# Refining a minibinder against a PPC domain-containing protein

A tyrosine on one strand of the target offered both its ring and its backbone to a 76-residue minibinder. The target was a PPC domain-containing protein from the FCB group, possibly a single domain of it. All structures and binding changes described here were computed, not measured.

Target sequence: MYSYKKIGNRFIVSLKNGTEIVKALQHFCKEMNIRSGIIAGIGSIDEIRLRFFNAKTKQYSSQQFQEQMEIANLMGNISTYNKDIYLHIHITLGRSDYSAIAGHLLSATISGTGEFLVEDFDADMMRYYNSELGVNYYDFE

Starting binder: DEDDPNYVSVEEAVEVALEVLELMRFDMGANVDKLEATAERDGDSVVVVIEDGDGDTFTAIVSKKNNQYFVIIKRN

A model of the two together, with the target as the first chain:
């Protein structure tokens, strides 16, 4: 699934071919007891699912893509929601014609390798669900 | 219909809807430890109603285009 190197509160995580990014990094965070932090990464994938939230209808739409693409940018944060590790990740992907698509990442499968930086804040960082808005969010008040 | 890249069966749609809700459990505020689903075809789409472990319900509308699944989902 993955290999890693720990450097202080940071980890370089290498995801292997065929690994699903979100599941693997969530598992990694659970194994390392990382409850808050940031994630950044690059790599190549061949299957993804993105989602979009329509605030007027309170509906999510999602779409699958089956094609090889480059991860131009993956950025996310690590928090806790209902006592479980939540990865909130957005991604920008380059297609073979160099056009791009982007969105909230639900899943993506590595085709080749993926290289990720994970920084552990060593703190509790909790999210809450707001049923009126239909989203989860940070509330520091 | 099975070879049509735009056809989705009821069984196929339930599987996809459950997978999407599990992937979106944090977005939806869902308890995915125990999911139950019922489904009904609506033309070219399938409407899937899912009840989670806390008794909350979700409605997913599943369609397919070029062998790729599109899902619209909301919490009821």
């Amino acid at each position: 699934m993955y290999s890693y190197k720990k450097i202080g509160n940071r980890f370089i995580v290498s995801l292997k071919n065929g690994t699903e990014i979100v599941k693997a990094l969530q598992h990694f965070c659970k194994e390392m007891n990382i409850r808050s932090g940031i994630i950044a990464g690059i790599g190549s994938i061949d299957e993804i699912r993105l989602r979009f939230f329509n605030a007027k209808t309170k509906q999510y739409s999602s779409q699958q893509f089956q094609e090889q693409m480059e991860i131009a940018n993956l950025m996310g944060n690590i928090s806790t929601y209902n006592k479980d590790i939540y990865l909130h990740i957005h991604i920008t992907l380059g297609r073979s014609d160099y056009s791009a698509i982007a969105g909230h990442l639900l899943s993506a499968t590595i085709s080749g390798t993926g290289e990720f930086l994970v920084e552990d804040f060593d703190a509790d960082m909790m999210r809450y669900y707001n049923s009126e808005l239909g989203v989860n969010y940070y509330d520091f008040e | 219909d099975e070879d049509d890249p735009n056809y989705v069966s009821v069984e196929e749609a339930v599987e996809v809807a459950l997978e999407v809700l599990e992937l979106m459990r944090f977005d939806m505020g869902a308890n995915v430890d125990k999911l139950e689903a019922t489904a009904e075809r609506d033309g070219d789409s399938v409407v899937v109603v899912i009840e989670d472990g806390d008794g909350d319900t979700f409605t997913a509308i599943v369609s397919k285009k070029n062998n790729q699944y599109f899902v619209i989902i909301k919490r009821n």

The binder's first helix lay against target residues including Tyr60, Tyr86 and Leu106, while its fourth strand paired with the target strand bearing Tyr60. Each step made one substitution in the parent sequence, meaning the best binder up to that point.

## Step 1: p.Leu23Ile

Leu23, in the binder's first helix, rested on target Leu106 and Ser107. Following p.Leu23Ile, the binder was predicted to bind more weakly, and the parent sequence stayed. Isoleucine kept Leu106 but lost Ser107, although binder Gln68 now met target Gln64. Branching next to the backbone probably shortened the side chain's reach and suited the helix less well.

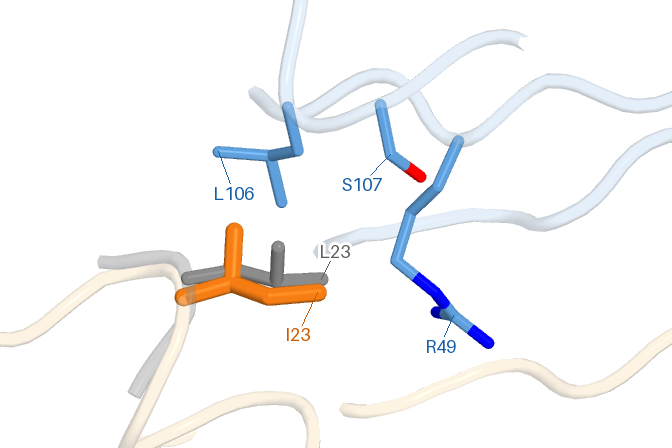
Binder p.Leu23Ile beside target Arg49, Leu106 and Ser107, with the old side chain gray, the new one orange and target residues blue. In every panel, a dashed line is a polar contact in that particular model; the text goes by what most predictions agree on, which may be fewer bonds.

## Step 2: p.Lys65Asn

Lys65, on the binder's third strand, had no lasting contact with the target. Carrying p.Lys65Asn, the modelled complex appeared more stable, and this became the parent sequence. Asparagine made no lasting contact either, but binder Gln68 settled against target Gln64 and Phe65 and hydrogen-bonded to the backbone of target Gln66. The benefit was probably indirect, through repositioning of the neighbouring turn.

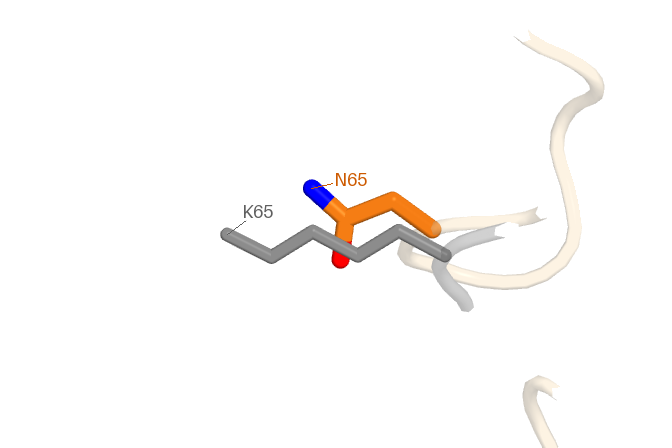
Binder p.Lys65Asn, with no target residue near enough to be drawn.

## Step 3: p.Phe70Tyr

Phe70, on the binder's fourth strand, lay across target Ser61 and Gln63. The predicted outcome of p.Phe70Tyr was a loss of affinity, so it was dropped. Tyrosine touched only Gln63. Its hydroxyl gained no hydrogen bond to the target and may have shifted the ring away from Ser61.

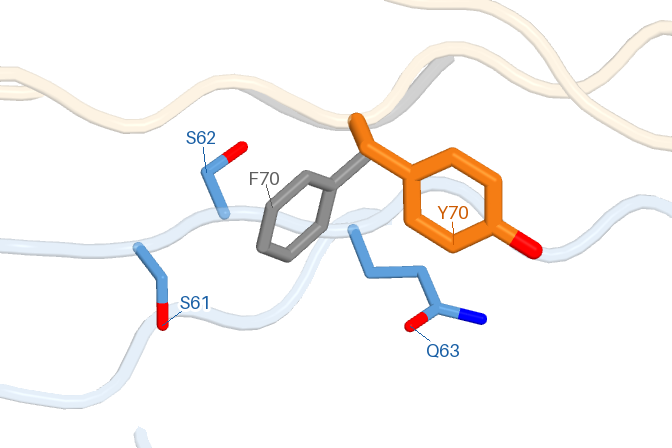
Binder p.Phe70Tyr with target Ser61, Ser62 and Gln63.

## Step 4: p.Ile72Leu

Further along that strand, Ile72 leaned on target Gln59. Introducing p.Ile72Leu left the predicted affinity about the same, and isoleucine stayed. Leucine reached target Ser61 as well, but these similarly sized aliphatic side chains apparently served equally well.

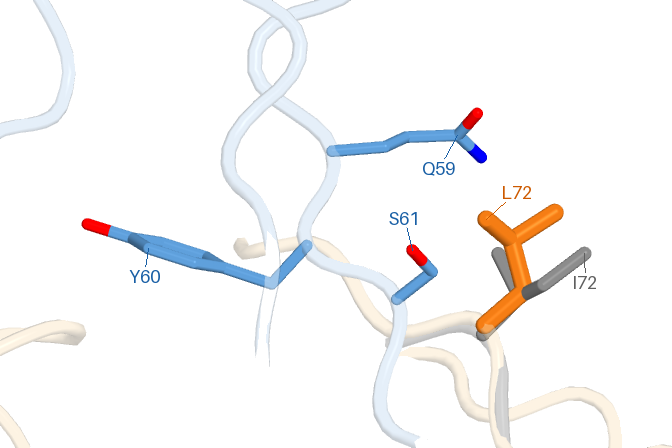
Binder p.Ile72Leu with target Gln59, Tyr60 and Ser61.

## Step 5: p.Leu23Arg

Helix residue Leu23 still sat against target Leu106 and Ser107. Following p.Leu23Arg, the binder was expected to bind about as strongly as before, and leucine remained. Arginine kept both contacts, hydrogen-bonded to the Leu106 backbone and formed a salt bridge with target Glu20. Its long stem seemed to supply the reach that isoleucine lacked, while repulsion from nearby target Lys23 may have cancelled the polar gains.

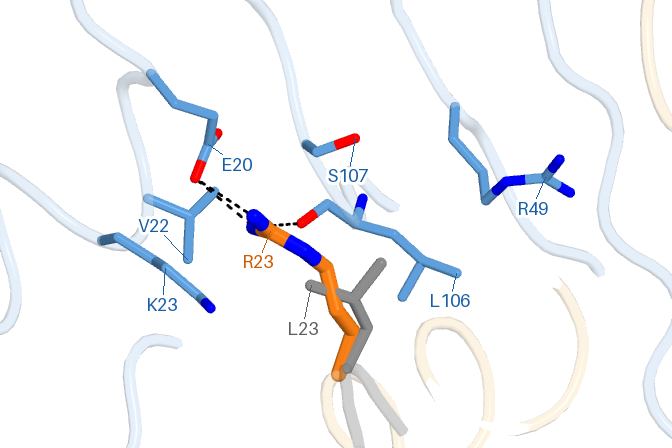
Binder p.Leu23Arg with target Glu20, Lys23, Leu106 and Ser107.

## Step 6: p.Ile72Tyr

Ile72 contacted target Gln59 from the binder's pairing strand. Carrying p.Ile72Tyr, the modelled complex appeared far less stable, and the substitution was discarded. Tyrosine touched Gln59 and Ser61, as leucine had, and binder Asp27 gained a backbone hydrogen bond to target Tyr60. However, binder Leu23 lost target Ser107, and binder Gln68 lost target Phe65 and Gln66. The bulky ring may have displaced the binder enough to loosen distant contacts.

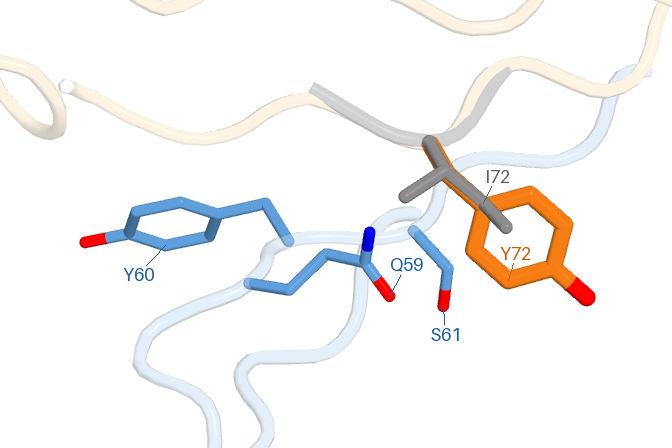
Binder p.Ile72Tyr with target Gln59, Tyr60 and Ser61.

## Step 7: p.Phe26Leu

Phe26, in the binder's first helix, nestled among target Tyr81, Asp84 and Tyr86. For p.Phe26Leu, the prediction was essentially unchanged affinity, so phenylalanine stayed. Leucine lost Tyr81 but kept the others. Binder Leu23 lost target Leu106, while binder Asp27 traded packing on target Tyr60 for packing and a hydrogen bond with Tyr86. This rearrangement possibly compensated for the smaller side chain.

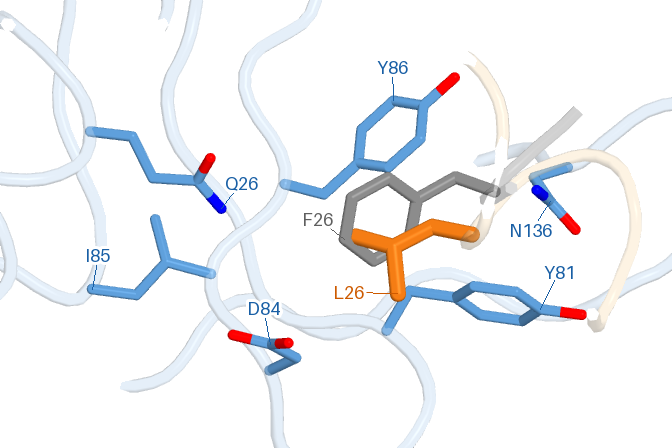
Binder p.Phe26Leu with target Tyr81, Asp84 and Tyr86.

## Step 8: p.Asp27Arg

The next helix residue, Asp27, formed a salt bridge with target Arg51 and touched target Tyr60. Introducing p.Asp27Arg lowered the predicted affinity, and aspartate was retained. Arginine lay against both residues but brought its positive charge close to that of Arg51. Replacing attraction with repulsion was the likely cost.

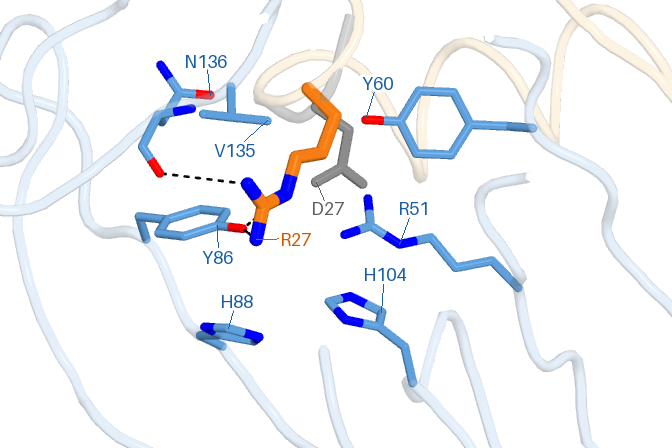
Binder p.Asp27Arg with target Arg51, Tyr60 and Tyr86.

## Step 9: p.Gln68Gly

Gln68, at the start of the binder's fourth strand, touched target Gln64 and Phe65 and hydrogen-bonded to the Gln66 backbone. Following p.Gln68Gly, the binder was predicted to bind more strongly, giving a new parent sequence that also carried Asn65. The glycine backbone and binder Asn65 both hydrogen-bonded to target Gln63. Binder Asn67 met target Phe65 and paired backbones with target Gln66. Glycine's small size and flexibility probably let the turn fit closer to the target strand.

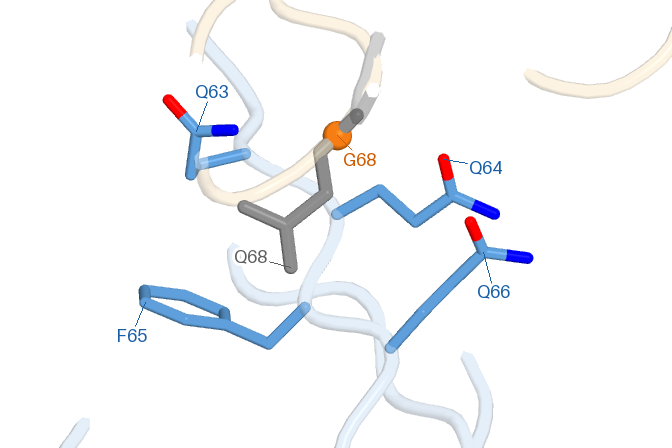
Binder p.Gln68Gly with target Gln63, Gln64, Phe65 and Gln66.

## Step 10: p.Ile73Phe

Ile73, on the binder's fourth strand, met target Tyr60 through both side-chain packing and backbone hydrogen bonding. Carrying p.Ile73Phe, the modelled complex appeared about as stable as before, and isoleucine stayed. Phenylalanine preserved only the backbone pairing, suggesting that this mattered more than the packing.

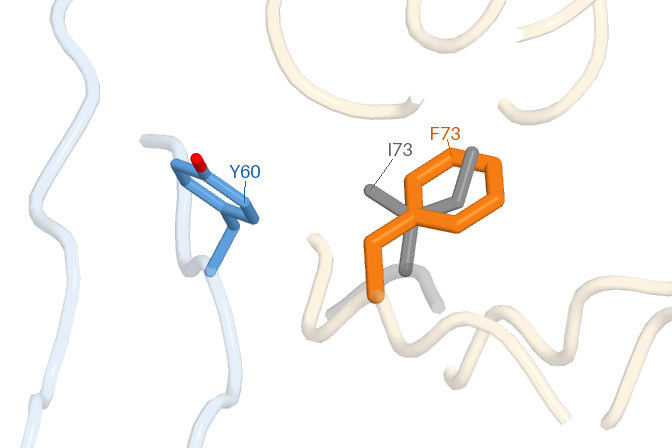
Binder p.Ile73Phe with target Tyr60.

## Step 11: p.Lys74His

Lys74, next along the strand, only grazed target Gln59. No appreciable change in affinity was predicted for p.Lys74His, and it was not adopted. Histidine hydrogen-bonded to Gln59, but such a bond may gain little over those both groups can make with water.

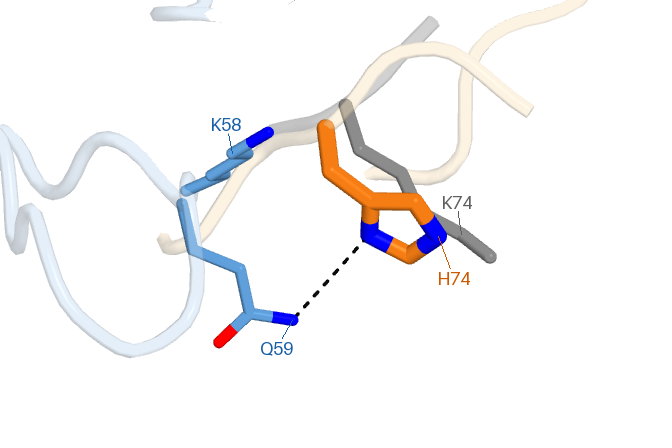
Binder p.Lys74His with target Lys58 and Gln59.

## Step 12: p.Gly68Arg

Gly68, beside the binder's turn, hydrogen-bonded through its backbone to target Gln63. Introducing p.Gly68Arg sharply lowered the predicted affinity, so glycine remained. Arginine lay on target Phe65, close to the like charge of target Arg95. Binder Asn65 lost target Gln63, and binder Asn67 lost target Phe65 and Gln66. As with glutamine, a side chain here seemed to prevent the close fit, and repulsion probably added to the penalty.

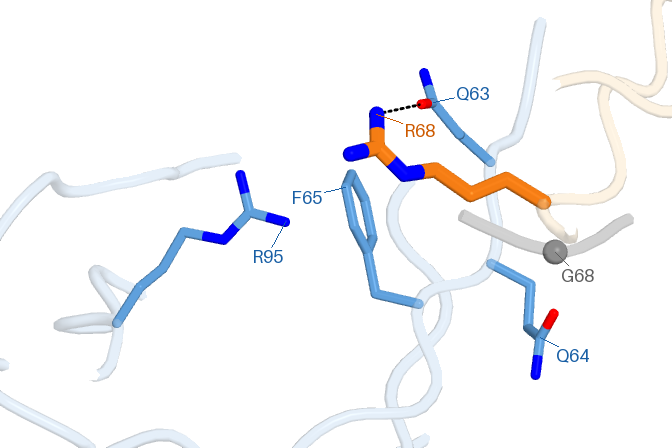
Binder p.Gly68Arg with target Gln63, Phe65 and Arg95.

## Step 13: p.Arg25His

Arg25, in the binder's first helix, formed a salt bridge with target Asp84 but also sat near positively charged target Lys30. Following p.Arg25His, predicted binding was about as strong as before, and arginine stayed. Histidine had no persistent target contact. Losing an attraction and a repulsion together may have evened out.

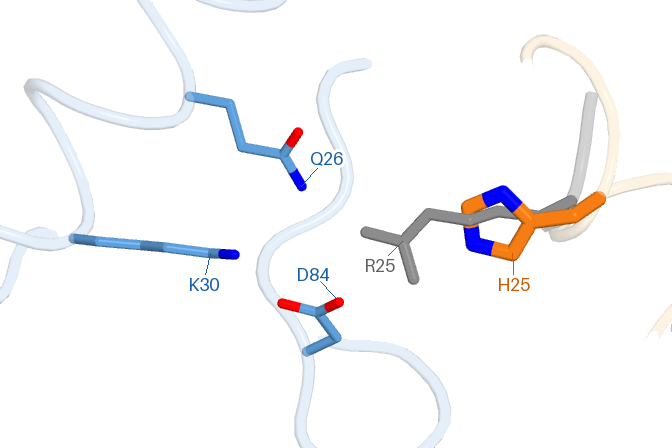
Binder p.Arg25His with target Gln26, Lys30 and Asp84.

## Step 14: p.Tyr69His

Tyr69, on the binder's fourth strand, made backbone-mediated hydrogen bonds with target Arg49, Gln63 and Gln64. Carrying p.Tyr69His, the modelled complex appeared similarly stable, leaving the parent sequence unchanged. Histidine preserved these bonds and added one to Gln64. The position seemed to contribute mainly through its backbone.

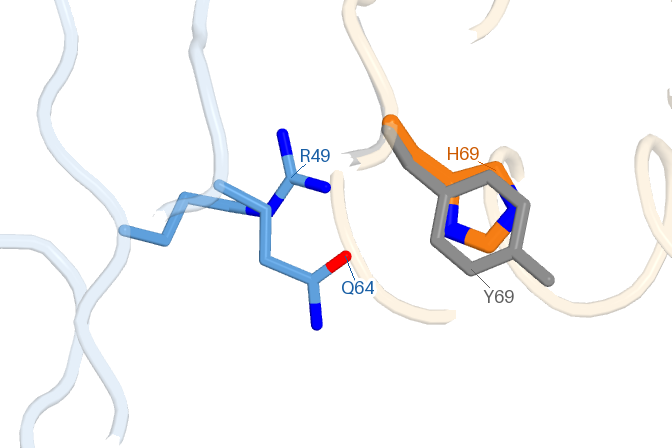
Binder p.Tyr69His with target Arg49 and Gln64.

## Step 15: p.Val71Ser

Val71, midway along the same strand, paired backbones with target Ser62. The prediction for p.Val71Ser was little change in affinity, and valine was kept. Serine maintained the pairing and added a hydrogen bond to Ser62, perhaps offset by its weaker preference for strands.

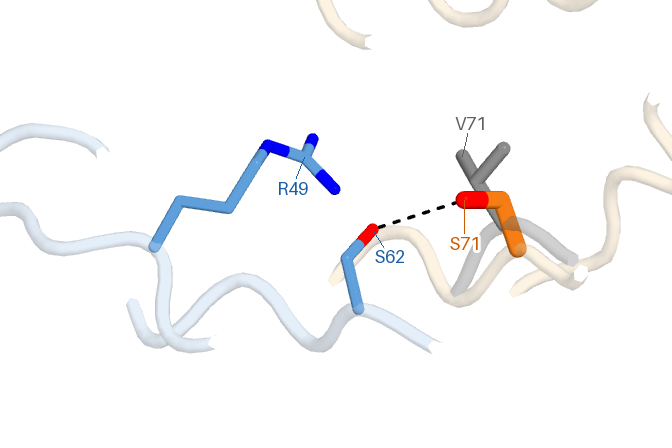
Binder p.Val71Ser with target Arg49 and Ser62.

## Step 16: p.Val20Ala

Val20, in the binder's first helix, rested against target Arg49. Introducing p.Val20Ala roughly preserved the predicted affinity, and it was not carried forward. Alanine merely brushed target Ser62, and binder Leu23 lost target Ser107. In possible compensation, binder Glu19 formed a salt bridge with Arg49, and binder Met24 and Asp27 came against target Arg51.

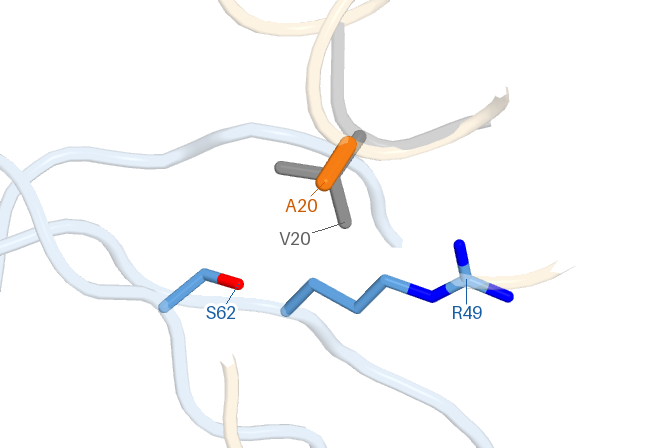
Binder p.Val20Ala with target Arg49 and Ser62.

## The resulting binder

The best design carried p.Lys65Asn + p.Gln68Gly. It was predicted to bind far better than the starting binder, with a confidently modelled interface.

Final sequence: DEDDPNYVSVEEAVEVALEVLELMRFDMGANVDKLEATAERDGDSVVVVIEDGDGDTFTAIVSKNNNGYFVIIKRN

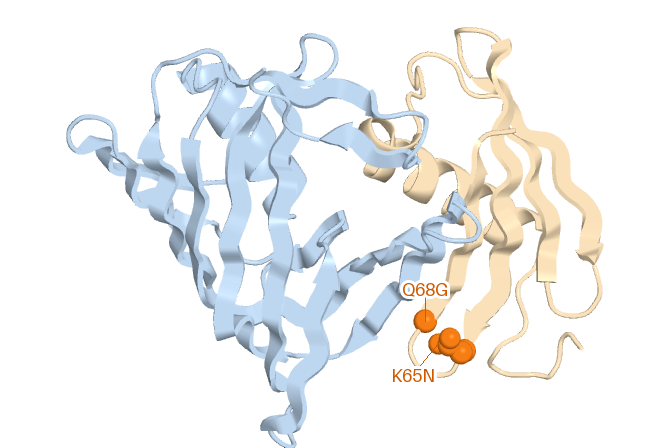
The whole final complex, with the target pale blue, the binder pale orange and the side chains of p.Lys65Asn + p.Gln68Gly as orange spheres.

## What this target wants from a binder

The predictions favored backbone pairing along target Tyr60 to Gln66, supplied by binder positions 67, 69, 71 and 73. Asparagine at binder position 65 and glycine at 68 appeared to bring the turn into this pairing. On the strand, they favored phenylalanine over tyrosine at 70 and a medium aliphatic residue at 72, while 69, 71, 73 and 74 each tolerated the alternative tried.

In the binder's helix, the models favored aspartate at 27 opposite target Arg51, and leucine or arginine at 23 to span target Leu106 and Ser107. Phenylalanine or leucine served at 26 against target Tyr86, and positions 20 and 25 were forgiving. Binder Met24 and Met28 covered target Tyr60 but were never varied.

The predictions argued against isoleucine at binder position 23 and arginine at 27, and most strongly against tyrosine at 72 and arginine at 68. An added side-chain hydrogen bond did not by itself raise predicted affinity.